# Substitutions in a minibinder against a Sphingobium PqqD family protein

The target, an HPr-rel-A system PqqD family protein from Sphingobium, presents an exposed strand edge, nonpolar side chains and an acidic loop side by side. A binder must cover the nonpolar surface while replacing the hydrogen bonds that nearby polar groups make with water.

Target sequence: MTAERRYHQDSNAALCVLEDITLLYHRSSGQTHMVISPVPEILDALGEDDSPVTAAQVHARLERRYDLGEPEQAIAEIEAHLAGLTALGVVRRA

Starting 88-residue minibinder: SFGISLKRLKKILEKHAKKIMKELFKDYDISEETIEEYAEEFLEKAKEGIKEVEESKSPKRILEMTFEFYDDDGDLITIINQVLEVFN

Initially, binder strand 2 runs along target residues Gly30 to Ile36, while binder helix 1 lies across target Leu18, Ile21 and Leu23 and the acidic pair Glu19 and Asp20. All structures and binding effects are computed, not measured, reflecting how a structure prediction model judges the interface. Each variant is built on the best design so far and compared with it.

## K15Y/L84K

Binder Lys15 forms a salt bridge with target Glu19, and binder Leu84 rests against target Met34, Val35 and Ile36. The variant is predicted to perform far worse than the starting design. It cannot be placed reliably on the target. Losing the salt bridge and bringing charge onto a nonpolar patch could both contribute.

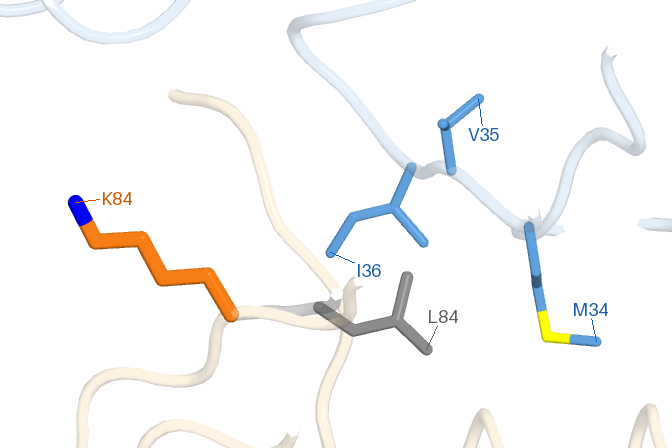
L84K, laid onto the earlier pose, with the old side chain gray, the new one orange and target Met34, Val35 and Ile36 blue. In every panel, a dashed line is a polar contact in that particular model; the description keeps to bonds found in a majority of the models.

## F2M/I30F

Binder Phe2 touches target Ser37 and Pro38, while binder Ile30, also in a loop, has no persistent target contact. The pair strengthens the predicted association and is carried forward. Neither new side chain holds a target contact, though binder Ile80 now reaches target Met34 and binder Leu24 eases off target Thr32. These small shifts do not explain the gain or show which substitution matters.

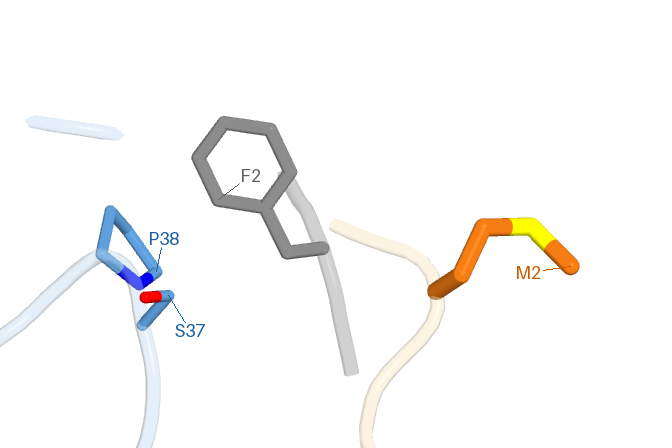
F2M beside target Ser37 and Pro38.

## L24F

Binder Leu24, in helix 1, only grazes target Thr32. L24F leaves the design a much weaker predicted binder. The ring contacts target Leu23, Tyr25 and Thr32, so more contact need not mean a better fit. Its bulk may crowd this part of the interface.

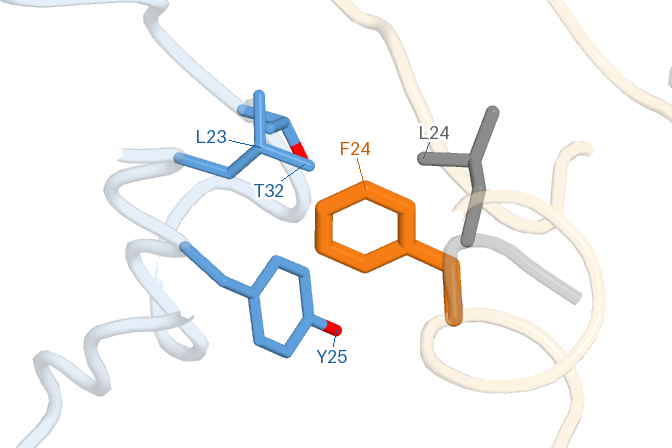
L24F with target Leu23, Tyr25 and Thr32.

## I4E/L84Y

Binder Ile4 leans on target Ile36, and binder Leu84 covers target Met34 through Ile36. The computed result is probably a large loss in affinity. No dependable bound arrangement emerges. A carboxylate and a bulky phenol may both be poor replacements for the aliphatic groups around target Ile36.

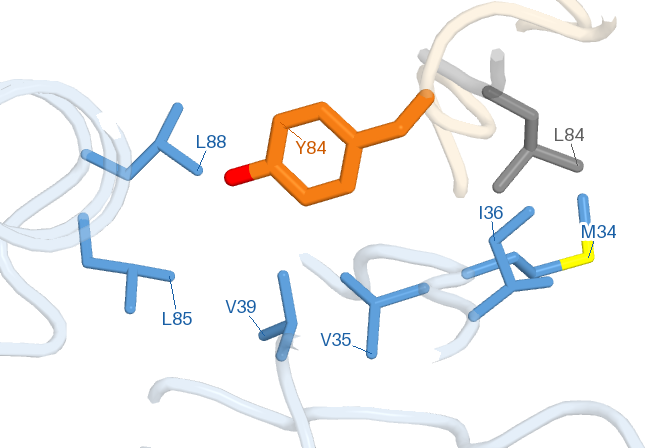
L84Y with target residues including Met34, Val35 and Ile36.

## L9A/I79L

Binder Leu9 skims target Ile21. Binder Ile79 lies against target Gln31 and shares a backbone hydrogen bond with target Thr32. Predicted affinity declines sharply. Binder Leu79 keeps the backbone bond but loses the packing, and binder Asn81 loses its contacts with target Gln31 and His33. Leucine may suit the strand less than β-branched isoleucine, or alanine may leave helix 1 underpacked.

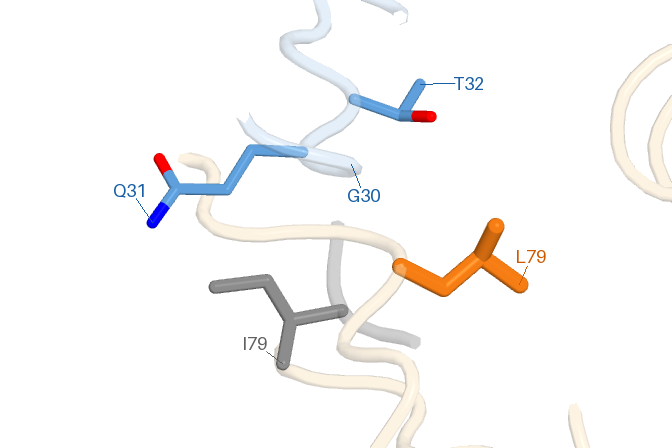
I79L alongside target Gly30, Gln31 and Thr32.

## I4Y/H16N

Binder Ile4 contacts target Ile36, while binder His16 touches and hydrogen-bonds to target Glu19. In the model, this variant performs far worse than the best design so far. The binder shifts, with its Tyr4 on target Ile36 and Ser37 and its Asn16 on target Ile21. Binder Arg8 loses both salt bridges to the acidic loop, and new ones from binder Lys15 and Lys19 apparently fail to compensate.

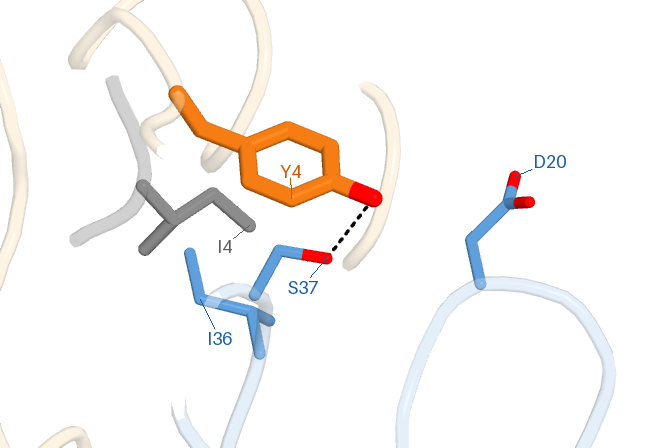
I4Y near target Asp20, Ile36 and Ser37, with the old binder laid onto the new pose.

## H16Q

Binder His16, a partner of target Glu19, now changes alone. Relative to the best design so far, H16Q weakens the modelled association. Glutamine preserves the hydrogen bond but not the packing, suggesting that the flat imidazole ring contributes shape as well as polarity.

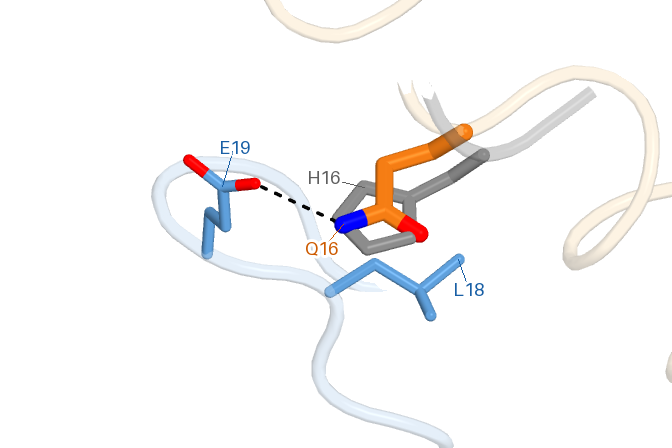
H16Q next to target Leu18 and Glu19.

## S1E/F42H

Binder Ser1 has marginal contact with target Glu77, as binder Phe42 in helix 2 has with target Met34. The pair leaves a binder expected to be weaker. Neither new residue stays in touch with the target, and binder Ile80 slips off target Met34. Charge repulsion at the terminus or poorer nonpolar support from helix 2 could be responsible.

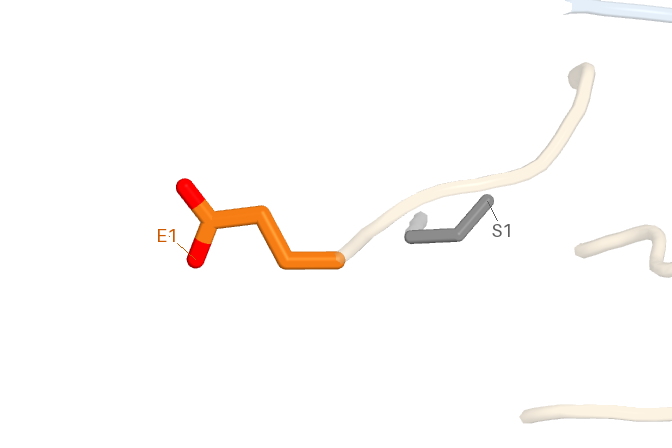
S1E, with the old binder laid onto the new pose and no target residue near enough to draw.

## L84Y

Binder Leu84 sits on target Met34, Val35 and Ile36. The prediction for L84Y alone is a probable large loss in affinity. Tyrosine reaches the same residues, but packing is lost between binder Ile80 and target Thr32 and between binder Arg8 and target Asp20. The larger ring may fit only at the expense of seating elsewhere.

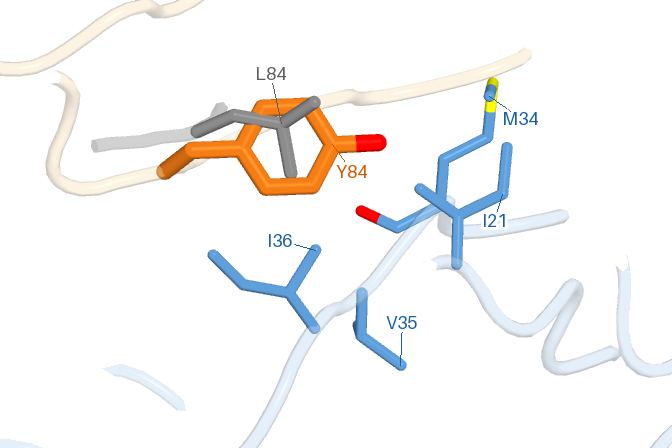
L84Y among target Ile21, Met34, Val35 and Ile36.

## L9M/N81E

Binder Leu9 lightly brushes target Ile21. Binder Asn81 hydrogen-bonds to target Gln31, touches target His33 and pairs with the backbone of target Thr32 and Met34. Computed affinity declines. Methionine settles onto target Ile21, while glutamate keeps the old contacts except the bond to target Gln31. Losing the amide's hydrogen-bond donor is a plausible cause, although methionine's effect is not isolated.

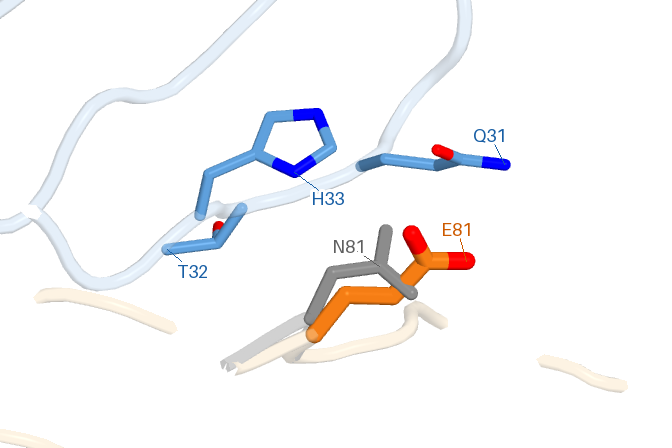
N81E opposite target Gln31, Thr32 and His33.

## F42E/T78Q

Binder Phe42 just reaches target Met34, and binder Thr78 hydrogen-bonds to the backbone of target Gly30. The variant is predicted to fare far worse than the best design so far. Glutamate makes no lasting target contact, and glutamine loses the hydrogen bond, merely grazing target Tyr25, Gly30 and Thr32. Glutamine may be too long for that bond, and the added charge may disturb the binder's own packing.

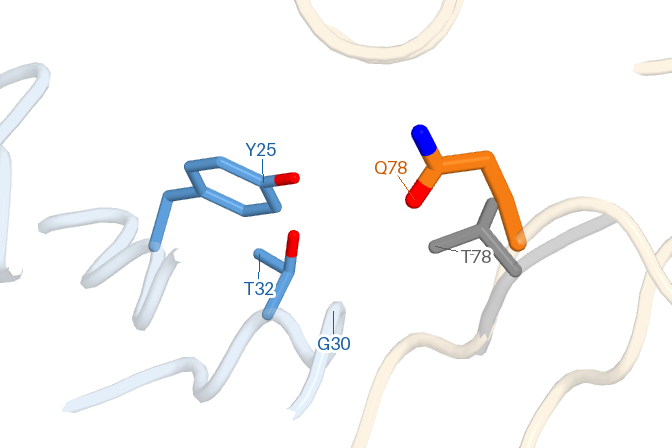
T78Q near target Tyr25, Gly30 and Thr32.

## R8H/T78N

Binder Arg8 forms salt bridges with target Glu19 and Asp20, while binder Thr78 bonds to target Gly30. These substitutions greatly weaken the predicted association. Histidine touches and hydrogen-bonds to target Asp20 but forms neither salt bridge, and asparagine only skims target Gly30 and Thr32. Histidine likely lacks the reach and charge for the acidic loop, while another amide fails to reproduce threonine's bond.

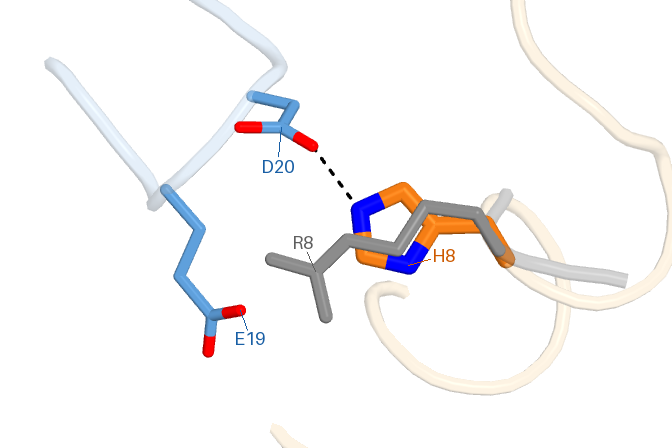
R8H facing target Glu19 and Asp20.

## E85L

Binder Glu85, in strand 2, scarcely meets target Ile36. E85L leaves a much weaker binder in the model. Leucine finds no stable target contact. Binder Ile20 and Phe42 gain packing against target Met34, while binder Ile80 loses it against target Thr32. The contacts do not explain so large a drop.

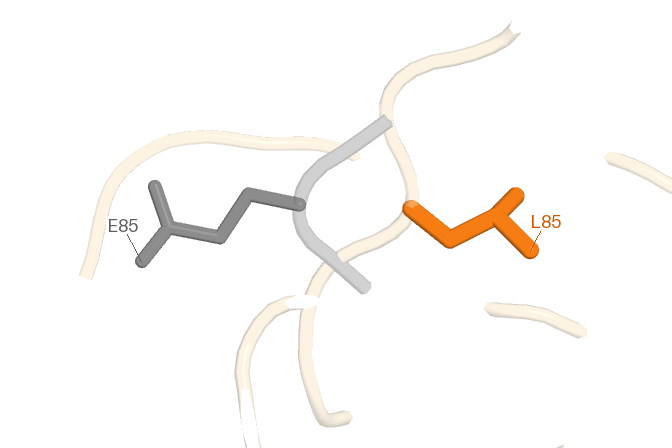
E85L, with no target residue close enough to show.

## F42Y

Binder Phe42 lies at the fringe of target Met34. For F42Y, there is probably no real difference in predicted affinity, and it is not kept. Tyrosine makes the same glancing contact, suggesting that an added hydroxyl is tolerated when the six-membered ring remains.

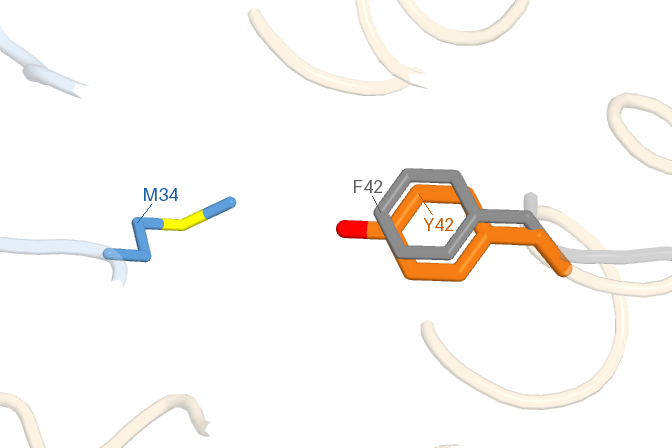
F42Y beside target Met34.

## G3E/E23D

Binder Gly3 grazes target Ile36, and binder Glu23 rests on target Cys16. Modelled affinity holds steady, and neither substitution is carried forward. The new glutamate remains marginal to target Ile36, while the shorter aspartate contacts target Tyr25 instead. Both changes may be tolerated at the rim, or their effects may cancel.

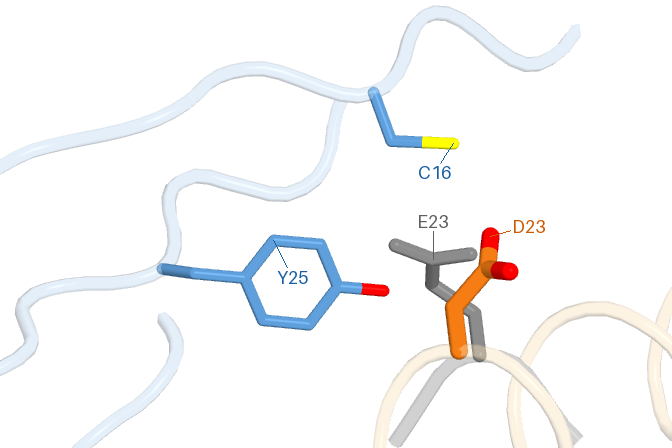
E23D with target Cys16 and Tyr25.

## Q82A

Binder Gln82, in strand 2, lies against target Met34. The Q82A variant is predicted to perform better than the best design so far, and replaces it. Alanine still contacts target Met34, although binder Ile80 no longer does. A methyl group probably suits the methionine better than a flexible polar amide, which is costly to immobilize and strip of water.

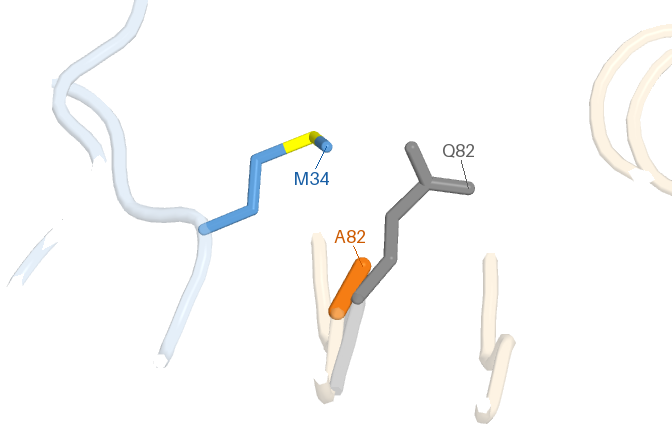
Q82A against target Met34.

## L84A

Binder Leu84 still spans target Met34, Val35 and Ile36. L84A greatly weakens the computed association. Alanine reaches only target Ile36, the binder shifts, and its Thr78 loses the bond to target Gly30. Leucine's bulk seems to help hold the whole strand in place.

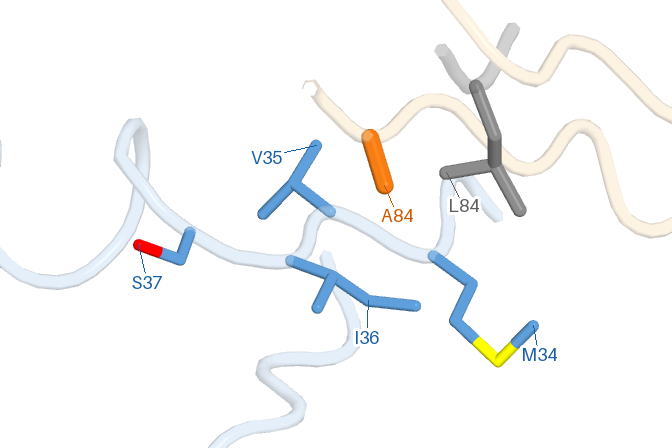
L84A with target Met34, Val35, Ile36 and Ser37.

## E23D/I79V

Binder Glu23 touches target Cys16, and binder Ile79 contacts target Gln31 while pairing with target Thr32. The substitutions leave a weaker predicted binder. Aspartate again moves to target Tyr25, and valine keeps the backbone bond but loses target Gln31. Because E23D appeared earlier in a neutral pair, suspicion falls on valine, though it is not tested alone. β-branching may be insufficient without isoleucine's reach.

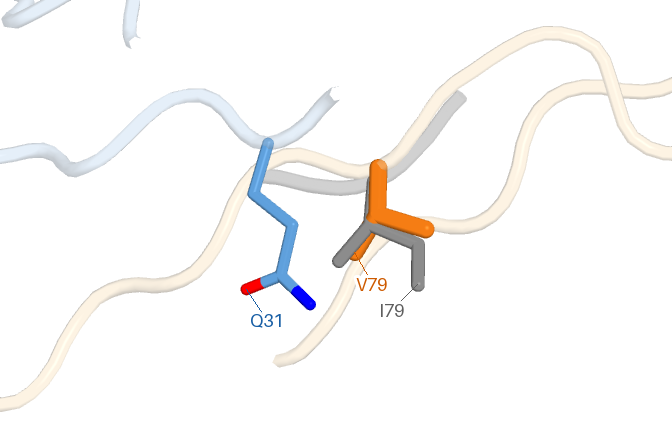
I79V next to target Gln31.

## G3N

Binder Gly3, in the N-terminal loop, makes only faint contact with target Ile36. The model points to a probable loss in affinity for G3N. Asparagine is equally peripheral, and binder Met2 gains contact with target Ser37 and Pro38. The contacts offer no clear cause, and the neutral G3E/E23D result argues against a strict need for glycine.

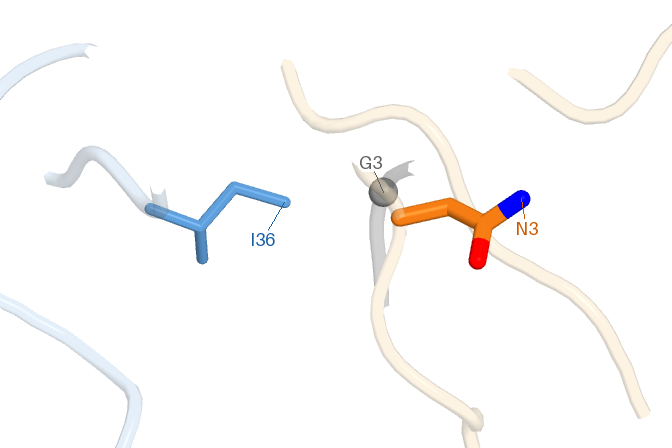
G3N near target Ile36.

## F2M/I30F/Q82A

The best design overall carries F2M/I30F/Q82A. Its interface is modelled with confidence, and it is predicted to bind far better than the starting design.

Final sequence: SMGISLKRLKKILEKHAKKIMKELFKDYDFSEETIEEYAEEFLEKAKEGIKEVEESKSPKRILEMTFEFYDDDGDLITIINAVLEVFN

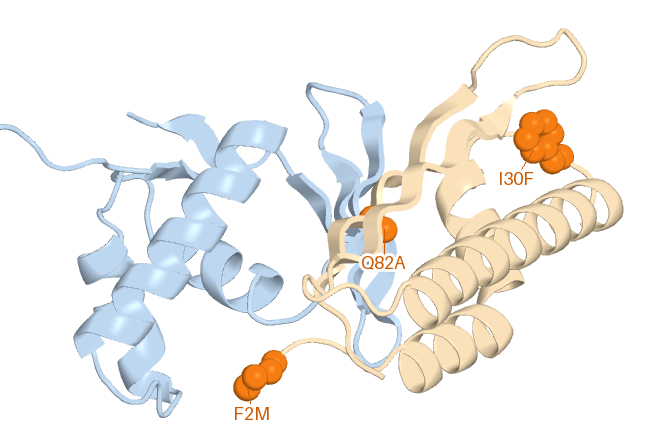
The final complex, with the target pale blue, the binder pale orange and the side chains changed by F2M/I30F/Q82A as orange spheres.

## What the predictions favor

The predictions favor a binder strand that pairs with the backbone of target Thr32 and Met34 and carries closely fitted side chains. On the binder, that means Thr78 for a short hydrogen-bonding reach to target Gly30, Ile79 to pack against target Gln31, and Asn81 to hydrogen-bond to that same glutamine. Small, nonpolar binder Ala82 suits target Met34. Binder Leu84 is the clearest requirement: target Met34, Val35 and Ile36 favor a medium aliphatic group, with both alanine and tyrosine faring far worse.

Along binder helix 1, the favored design offers positively charged Arg8 and Lys15 and the ring of His16 to the target's acidic loop. Binder Ile12, Leu13 and Ile20 cover the neighboring nonpolar surface, though they are never varied. Binder Met2 and Phe30 help as a pair, for reasons the contacts leave open.

The predictions discourage an aromatic ring at binder position 24, leucine at 85 and asparagine at 3, even though the original residues hardly meet the target. With less certainty, because the evidence comes from paired substitutions, they also discourage charge at binder positions 4 and 84, amides at 78, and removing the salt bridges to target Glu19 and Asp20.